The starting design was a 71-residue minibinder directed at a UTRA domain-containing protein from an unclassified Streptomyces. It laid its last strand alongside a strand of the target and rested a helix against the neighbouring surface. All structures and binding effects described here, however plausible, were computed rather than measured.

Target sequence: MAERLAIEPGSAVMKTEYVFLADGQPIQSSVSYEPLDLTEGAEIELPEEGRYTNTGVITRMDAIDVHITRVSEEVTIRPPRAAESDLLQIEPGVHVFHIRRTFSTDERPVETADIIIPGDRYSLTYEFRVTDEDDPATV

Starting binder sequence: MKDIIVRTSDGKAYDAVRDGNTVYVDVPSDELRELASHARDILSQFRGDVKLIITDENGNQVVASRELVEQ

Folding the sequences together gives this model.
């Protein structure tokens, strides 16, 4: 965690755990870590129609002057760990999406999270505008 | 079990029930995302390790907990 947040090893961080349930069934877990000098809550993105998003969190952080300029998501498909299977009630043979997400400002990482989604219910969708590199973007 | 009030930084108040180290809040389905977005603020108002469970009328839930850890 210290490396993902670019802080000294052994530094204290705030850990927030979330589990989302639909109709009594767990459908997603998240573990978020923040440096102590950032105490603002990250918005939890509830899955909608089996879609994972992160745009609501970026908007909320911007409103409190935490201007996210880089989002890094590393997606791995793997078997669940035993604790993940217990937490999410995952059936044998079902793999998970493991998303390692880091939000950063121009200066530093401000939040990193491990998001676990059972792979038999969700798709990951990415949409972004592709712009001409010759046009200086309006900021 | 204790009836308590949970307040968010935007000034809204929610009736809640605390049972030991767990706080339960029932909300309409259109308020679940908004209240869950304040989970860290809500959890910071309690001393110790408290679990927050937010439930809507459709059985959707957010379960959140927060702790200080050394990395």
């Amino acid at each position: 965690m210290a490396e993902r947040l670019a802080i000294e090893p052994g530094s204290a961080v705030m850990k927030t755990e979330y589990v989302f349930l639909a109709d009594g069934q767990p459908i997603q877990s998240s573990v978020s870590y923040e440096p102590l000098d950032l105490t603002e809550g990250a918005e939890i993105e509830l899955p909608e129609e089996g879609r994972y998003t992160n745009t609501g969190v970026i908007t909320r952080m911007d409103a409190i002057d935490v201007h996210i300029t880089r989002v890094s998501e590393e997606v791995t498909i793997r078997p669940p760990r035993a604790a993940e299977s217990d937490l999410l009630q995952i059936e044998p043979g079902v793999h998970v999406f493991h998303i390692r997400r880091t939000f950063s400002t121009d200066e530093r990482p401000v939040e990193t999270a491990d998001i676990i989604i059972p792979g038999d219910r969700y798709s990951l969708t990415y949409e972004f505008r592709v712009t001409d590199e010759d046009d200086p973007a309006t900021v | 079990m204790k009836d308590i009030i949970v307040r968010t930084s935007d000034g809204k108040a929610y009736d809640a029930v605390r049972d030991g180290n767990t706080v339960y809040v029932d909300v309409p389905s259109d308020e679940l995302r908004e209240l869950a977005s304040h989970a860290r603020d809500i959890l910071s108002q309690f001393r110790g390790d408290v679990k927050l469970i937010i439930t809507d009328e459709n059985g959707n839930q957010v379960v959140a907990s927060r702790e200080l850890v050394e990395q």

Binder residues 59 to 69 made a ladder of backbone hydrogen bonds with the target stretch from Val13 to Gly24, and the terminal Gln71 extended it to target Gly10 and Ser11. From the helix, binder Arg40 formed salt bridges with target Glu34 and Glu111 and hydrogen bonds with target Tyr18 and Ser32. Binder Arg66 also paired with target Glu34. This design served as the first lead, and every swap below was made in the binder.

The first candidate changed asparagine 60 to tryptophan and valine 63 to isoleucine, and computed binding went down. Trp60 reached target Ile27 and Pro47, and Ile63 added contact with target Leu21. However, binder Arg33 and Arg40 lost their hydrogen bonds to target Leu46 and Tyr18, respectively, which may have outweighed the extra packing.

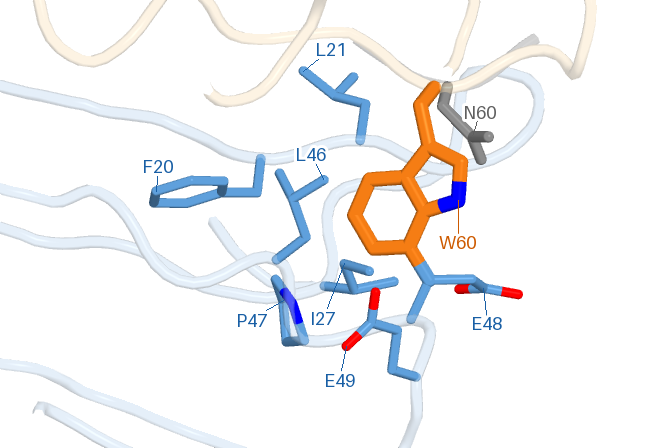
Asparagine 60 to tryptophan, with the old side chain in gray, the new one in orange and target residues, including Ile27 and Pro47, in blue. In every panel, a dashed line is a polar contact in that particular model; only those that persist from model to model count as bonds in the text.

Swapping alanine 39 to serine, asparagine 60 to serine and serine 65 to asparagine also weakened predicted binding. The swapped positions kept their contacts, including the backbone bond from 65 to target Glu17. The cost possibly lay elsewhere, as binder Arg33 let go of the backbone of target Leu46, and binder Gly59 of target Gly24.

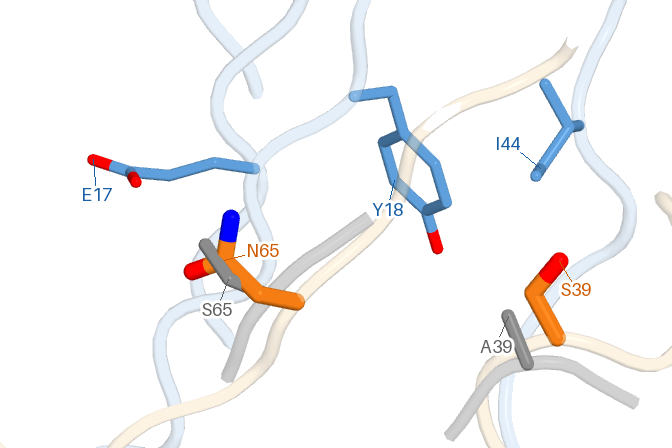
Serine 65 to asparagine and alanine 39 to serine, near target Glu17, Tyr18 and Ile44.

A candidate combining arginine 40 to phenylalanine, arginine 66 to glutamine and valine 69 to alanine came out far behind in the prediction. It could not be placed reliably on the target. Both positive charges facing target Glu34 were gone, a plausible cause, although Ala69 also offered less side chain to lie against target Lys15.

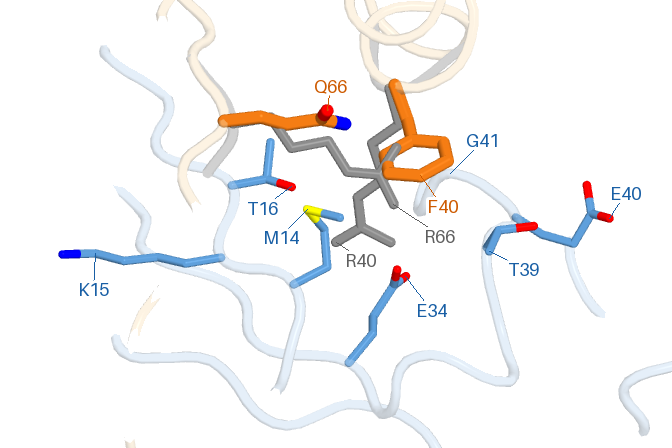
Arginine 40 to phenylalanine and arginine 66 to glutamine, laid onto the lead's pose near target Met14, Thr16 and Glu34.

With serine 37, glycine 59 and valine 63 each changed to tyrosine, the binder was much less likely to bind, by the model. No dependable complex emerged. Ser37 had lain against target Glu43 and the other two belonged to the strand pairing, so the large rings may have crowded the interface.

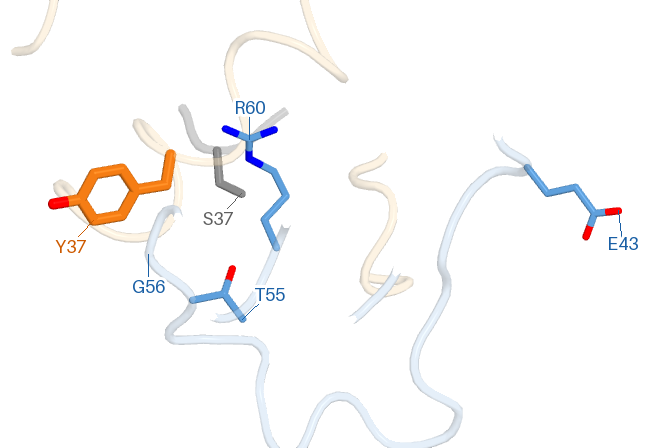
Serine 37 to tyrosine, near target Glu43, Thr55, Gly56 and Arg60.

Changing arginine 40 to lysine and aspartate 41 to glutamate made predicted binding stronger, and this candidate became the current lead. Lys40 kept the salt bridges to target Glu34 and Glu111 and the hydrogen bond to target Ser32, and it now leaned on target Tyr18 instead of hydrogen bonding to it. Position 41 stayed clear of the target. The slimmer lysine may have fitted the acidic site better, but it was not tested alone.

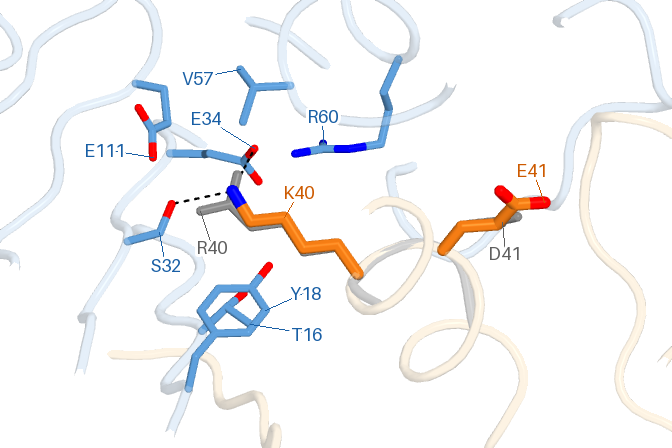
Arginine 40 to lysine and aspartate 41 to glutamate, with the old binder laid onto the new pose near target Tyr18, Ser32, Glu34 and Glu111.

Computed binding went down when glutamate 34 was changed to aspartate and arginine 66 to glycine. Binder position 34 made no lasting contact either way. Gly66 gave up the packing on target Met14 and Thr16 and the salt bridge to target Glu34, and the binder shifted. Glycine also tends to destabilize strands, making this swap the likelier cause.

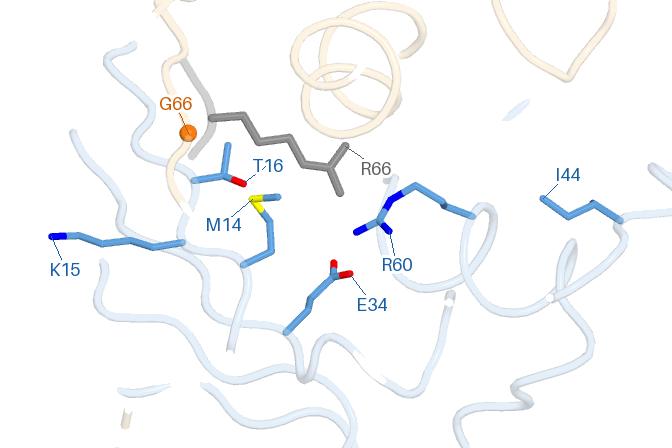
Arginine 66 to glycine, near target Met14, Thr16 and Glu34.

The pairing of glutamate 34 to tyrosine with leucine 68 to phenylalanine came out behind the current lead in the prediction. Binder Tyr34 only grazed target Asn54. Phe68 traded contact with target Leu36 for Ala12 and Met14, which suggested that a rigid ring sat differently in this hydrophobic patch, and perhaps less comfortably.

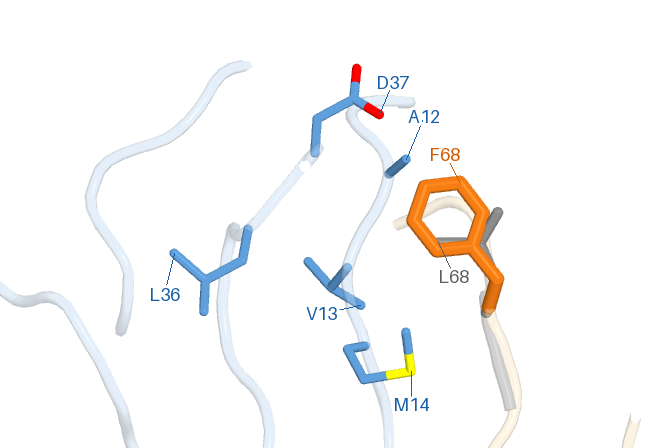
Leucine 68 to phenylalanine, near target Ala12, Met14 and Leu36.

Another candidate changed serine 9 to aspartate, aspartate 10 to serine and arginine 66 to glutamate. Its predicted binding was weaker. Glu66 still lay across target Met14 and Thr16 but could not form the salt bridge to target Glu34, while Asp9 brought a negative charge close to target Glu40. Both changes seemed ill suited to an acidic surface. Position 10 remained out of contact.

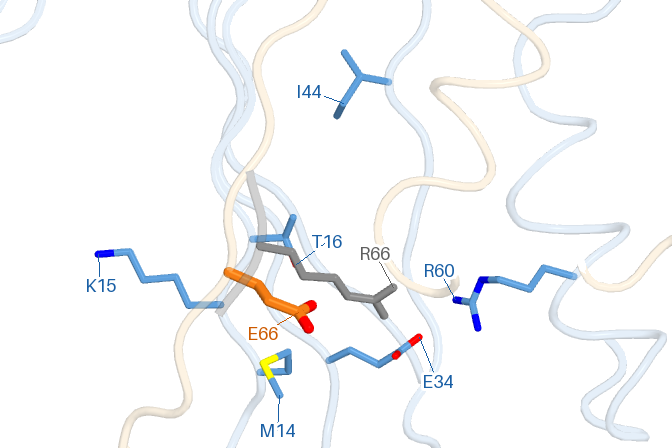
Arginine 66 to glutamate, near target Met14, Thr16 and Glu34.

Glutamate 34 to lysine, together with leucine 68 to alanine, left computed binding about level, and the current lead was kept. Binder Lys34 found no partner, and Ala68 touched target Met14 in place of Leu36. Position 68 evidently did not need a large side chain.

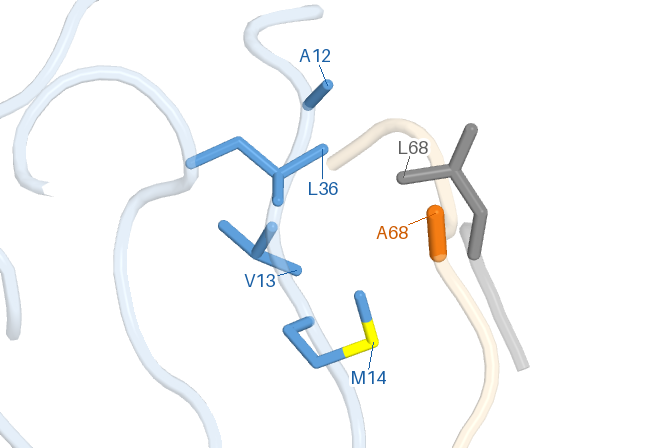
Leucine 68 to alanine, near target Ala12, Met14 and Leu36.

After serine 37 to alanine and valine 69 to leucine, the model rated the binder far less likely to bind. It found no convincing placement. In the current lead, Ser37 had no regular contact, whereas Val69 bonded to the backbone of target Val13 and rested on target Lys15. Valine's branched shape favors strands more than leucine's does, but the contacts did not explain so large a drop.

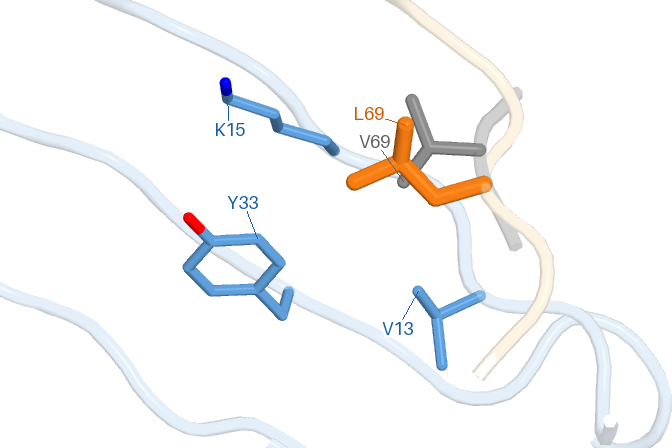
Valine 69 to leucine, near target Val13, Lys15 and Tyr33.

Serine 65 to histidine with valine 69 to phenylalanine sent computed binding sharply down. His65 added a hydrogen bond to target Glu17, and Phe69 spread over target Val13, Lys15 and Tyr33. Yet the binder moved, and its Gln71 lost the backbone bonds to target Gly10 and Ser11 while finding one to target Ala2. The added bulk may have pushed the end of the strand out of place.

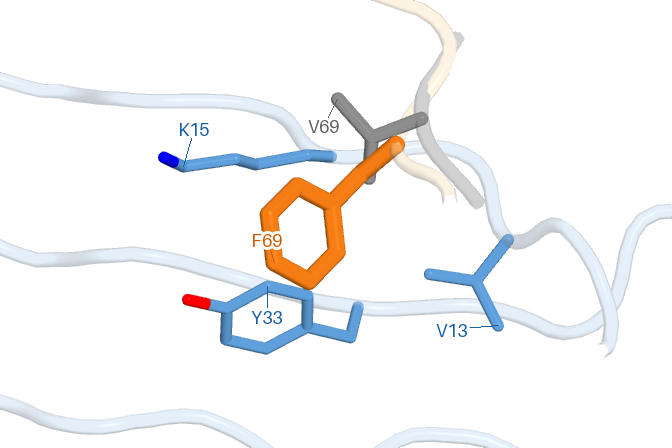
Valine 69 to phenylalanine, near target Val13, Lys15 and Tyr33.

Predicted binding was also much weaker for alanine 36 to leucine, histidine 38 to serine and valine 62 to tryptophan. The complex could not be modelled with confidence. Only Val62 had been in steady contact, against target Phe20, and tryptophan may have been too large there. The two helix swaps could also have contributed.

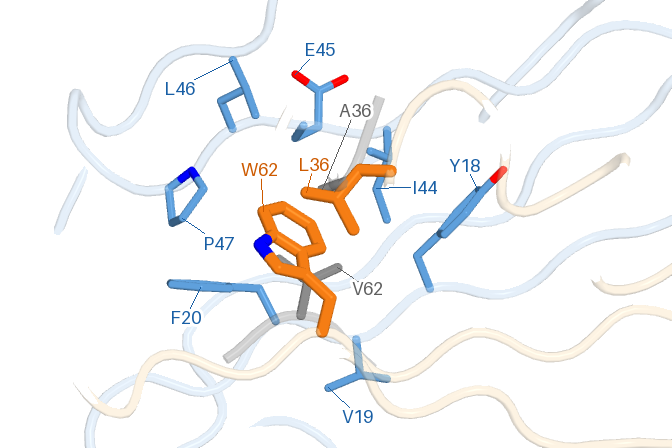
Valine 62 to tryptophan and alanine 36 to leucine, near target Tyr18, Phe20 and Leu46.

The candidate carrying histidine 38 to methionine and lysine 40 to histidine fell far behind in the prediction. It had no reliable binding position. His38 had not been holding the target, so suspicion fell on position 40, where a short, mostly uncharged histidine would replace lysine poorly at target Glu34 and Glu111.

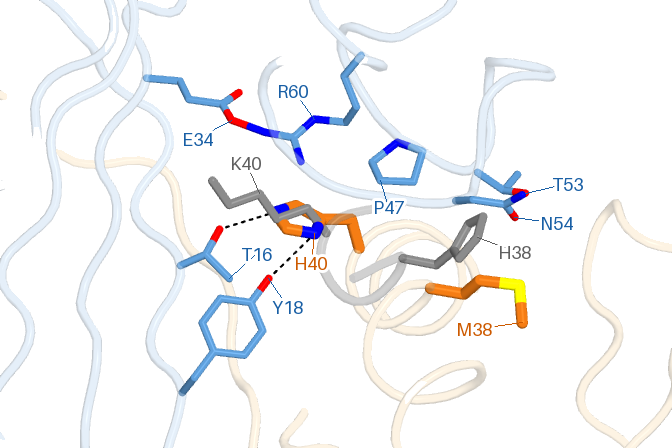
Lysine 40 to histidine and histidine 38 to methionine, near target Tyr18, Glu34 and Asn54.

Swapping serine 44 to alanine and glutamate 70 to aspartate made little difference to predicted binding, and neither swap was retained. Position 44 stayed off the target, and position 70 only brushed target Ala12 and its neighbours. New packing of binder Arg33 on target Glu48 and binder Val62 on target Leu46 brought no evident benefit.

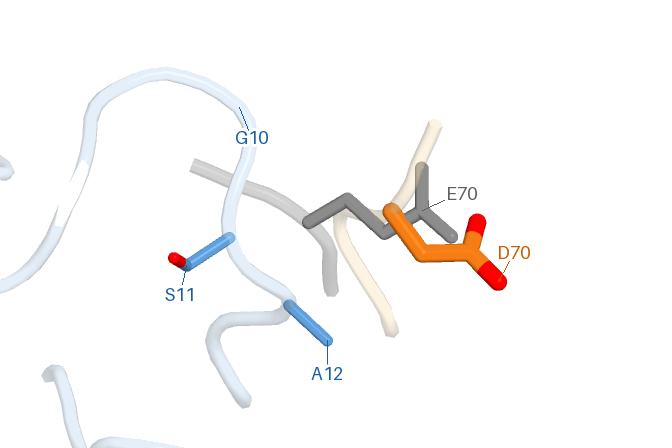
Glutamate 70 to aspartate, near target Gly10, Ser11 and Ala12.

With serine 37 to aspartate, glutamate 67 to aspartate and valine 69 to glutamate, computed binding went down. The shorter Asp67 lost its packing and salt bridge with target Lys15. Glu69 took over the salt bridge, but the binder shifted, so the exchange was apparently not an even one. Asp37 made no lasting contact.

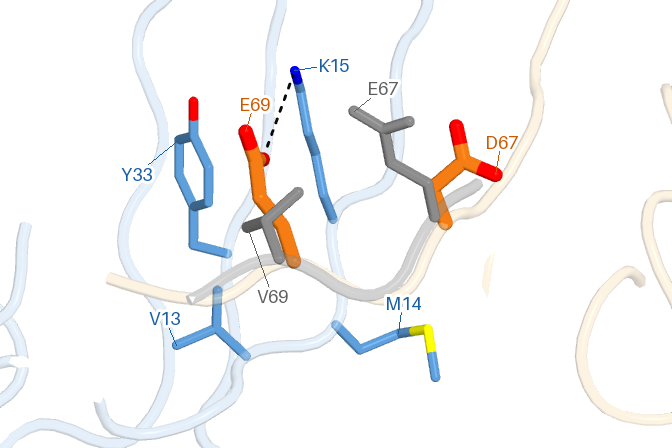
Valine 69 to glutamate and glutamate 67 to aspartate, near target Val13 and Lys15.

A candidate with alanine 64 to valine, leucine 68 to valine and glutamine 71 to asparagine came out ahead in the prediction and became the current lead. The binder settled into a different position, with Val64 still on target Tyr18 and Val68 touching both target Met14 and Leu36. Asn71 kept the backbone bonds to target Gly10 and Ser11, added hydrogen bonds to the backbone of target Ala2 and Ser11, and reached target Ile7. The strand-favoring valines and the better anchored terminus could each have helped.

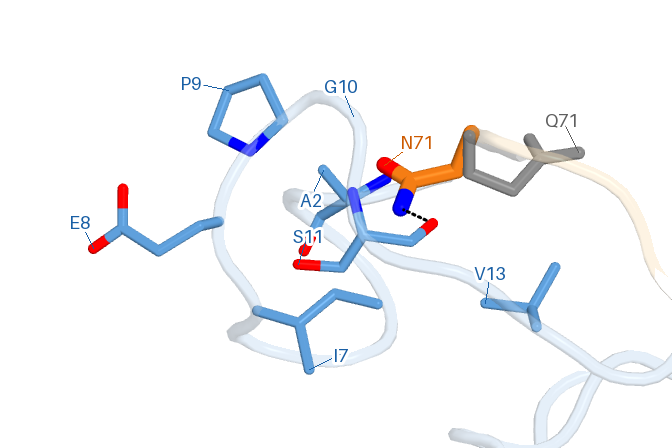
Glutamine 71 to asparagine, near target Ala2, Ile7, Gly10 and Ser11.

Serine 9 to proline, lysine 40 to tyrosine and serine 65 to glycine left the binder far less likely to bind, by the model. No trustworthy complex was obtained. Tyrosine removed the charge facing target Glu34 and Glu111, as phenylalanine and histidine had before. Gly65 may also have loosened the strand opposite target Glu17, and Pro9 may have strained its loop.

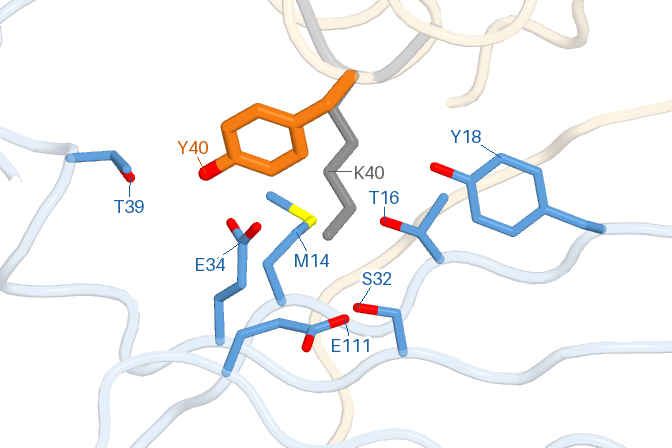
Lysine 40 to tyrosine, laid onto the lead's pose near target Tyr18, Ser32, Glu34 and Glu111.

Computed binding went up with alanine 36 to valine and glutamine 61 to glutamate, making this candidate the current lead. Binder Ala36 had scarcely reached target Tyr18, whereas Val36 nestled against both that ring and target Phe20. Glu61 kept the same backbone bond and packing with target Leu21. The binder shifted, and its Gly59 gained a backbone bond to target Asp23. The new hydrophobic contact seemed the likelier source of the gain, though the swaps were not separated.

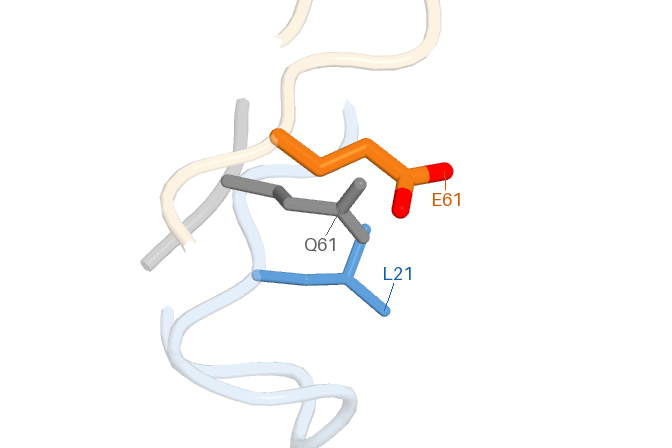
Glutamine 61 to glutamate, beside target Leu21.

Changing aspartate 10 to glycine and asparagine 58 to aspartate left predicted binding essentially unchanged, so the current lead stood. Both lay in binder loops, with position 10 away from the target and position 58 just skimming target Asp23.

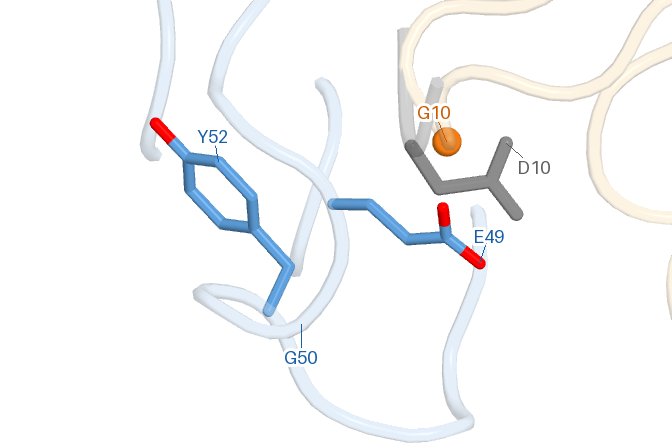
Aspartate 10 to glycine, with target Glu49, Gly50 and Tyr52.

The best design therefore carried Val36, Lys40, Glu41, Glu61, Val64, Val68 and Asn71. Its predicted binding was far stronger than that of the starting design, and its interface was modelled with confidence.

Final binder sequence: MKDIIVRTSDGKAYDAVRDGNTVYVDVPSDELRELVSHAKEILSQFRGDVKLIITDENGNEVVVSREVVEN

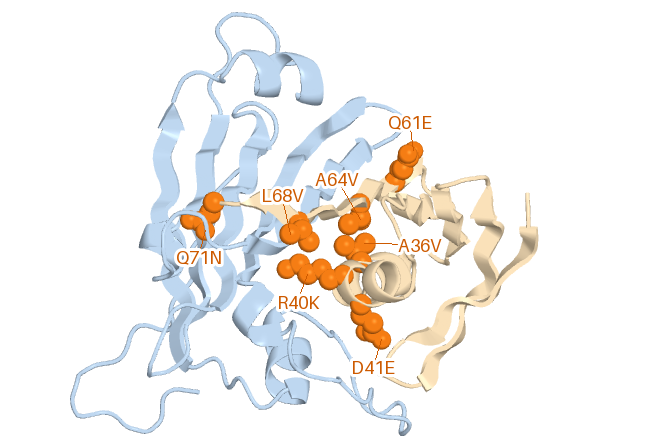
The whole final complex, with the target in pale blue, the binder in pale orange and side chains that differ from the start as orange spheres.

Overall, the predictions favored a binder strand paired with the target from Val13 to Asp23, carrying compact valines at 62, 64, 68 and 69 against target Phe20, Tyr18, Met14 and Lys15, respectively. They favored a long, positive side chain at binder position 40 for target Glu34 and Glu111, and a modest hydrophobic one at 36 for target Tyr18 and Phe20. The best design also used Glu67 to reach target Lys15, Asn71 to hold the target backbone near its N-terminus, and Ser37 to bond to the backbone of target Thr55. Its Arg66 lay across target Met14 and Thr16, although without the earlier salt bridge.

Candidates fared worse in the model when they placed aromatic rings at 40 or along the paired strand, introduced glycine into that strand, or replaced Ser37, Arg66 or Val69. Because swaps always came in groups, these preferences remained inferences. Added contacts did not by themselves raise predicted binding, and the gains came from conservative swaps that preserved the strand pairing and the charge at 40.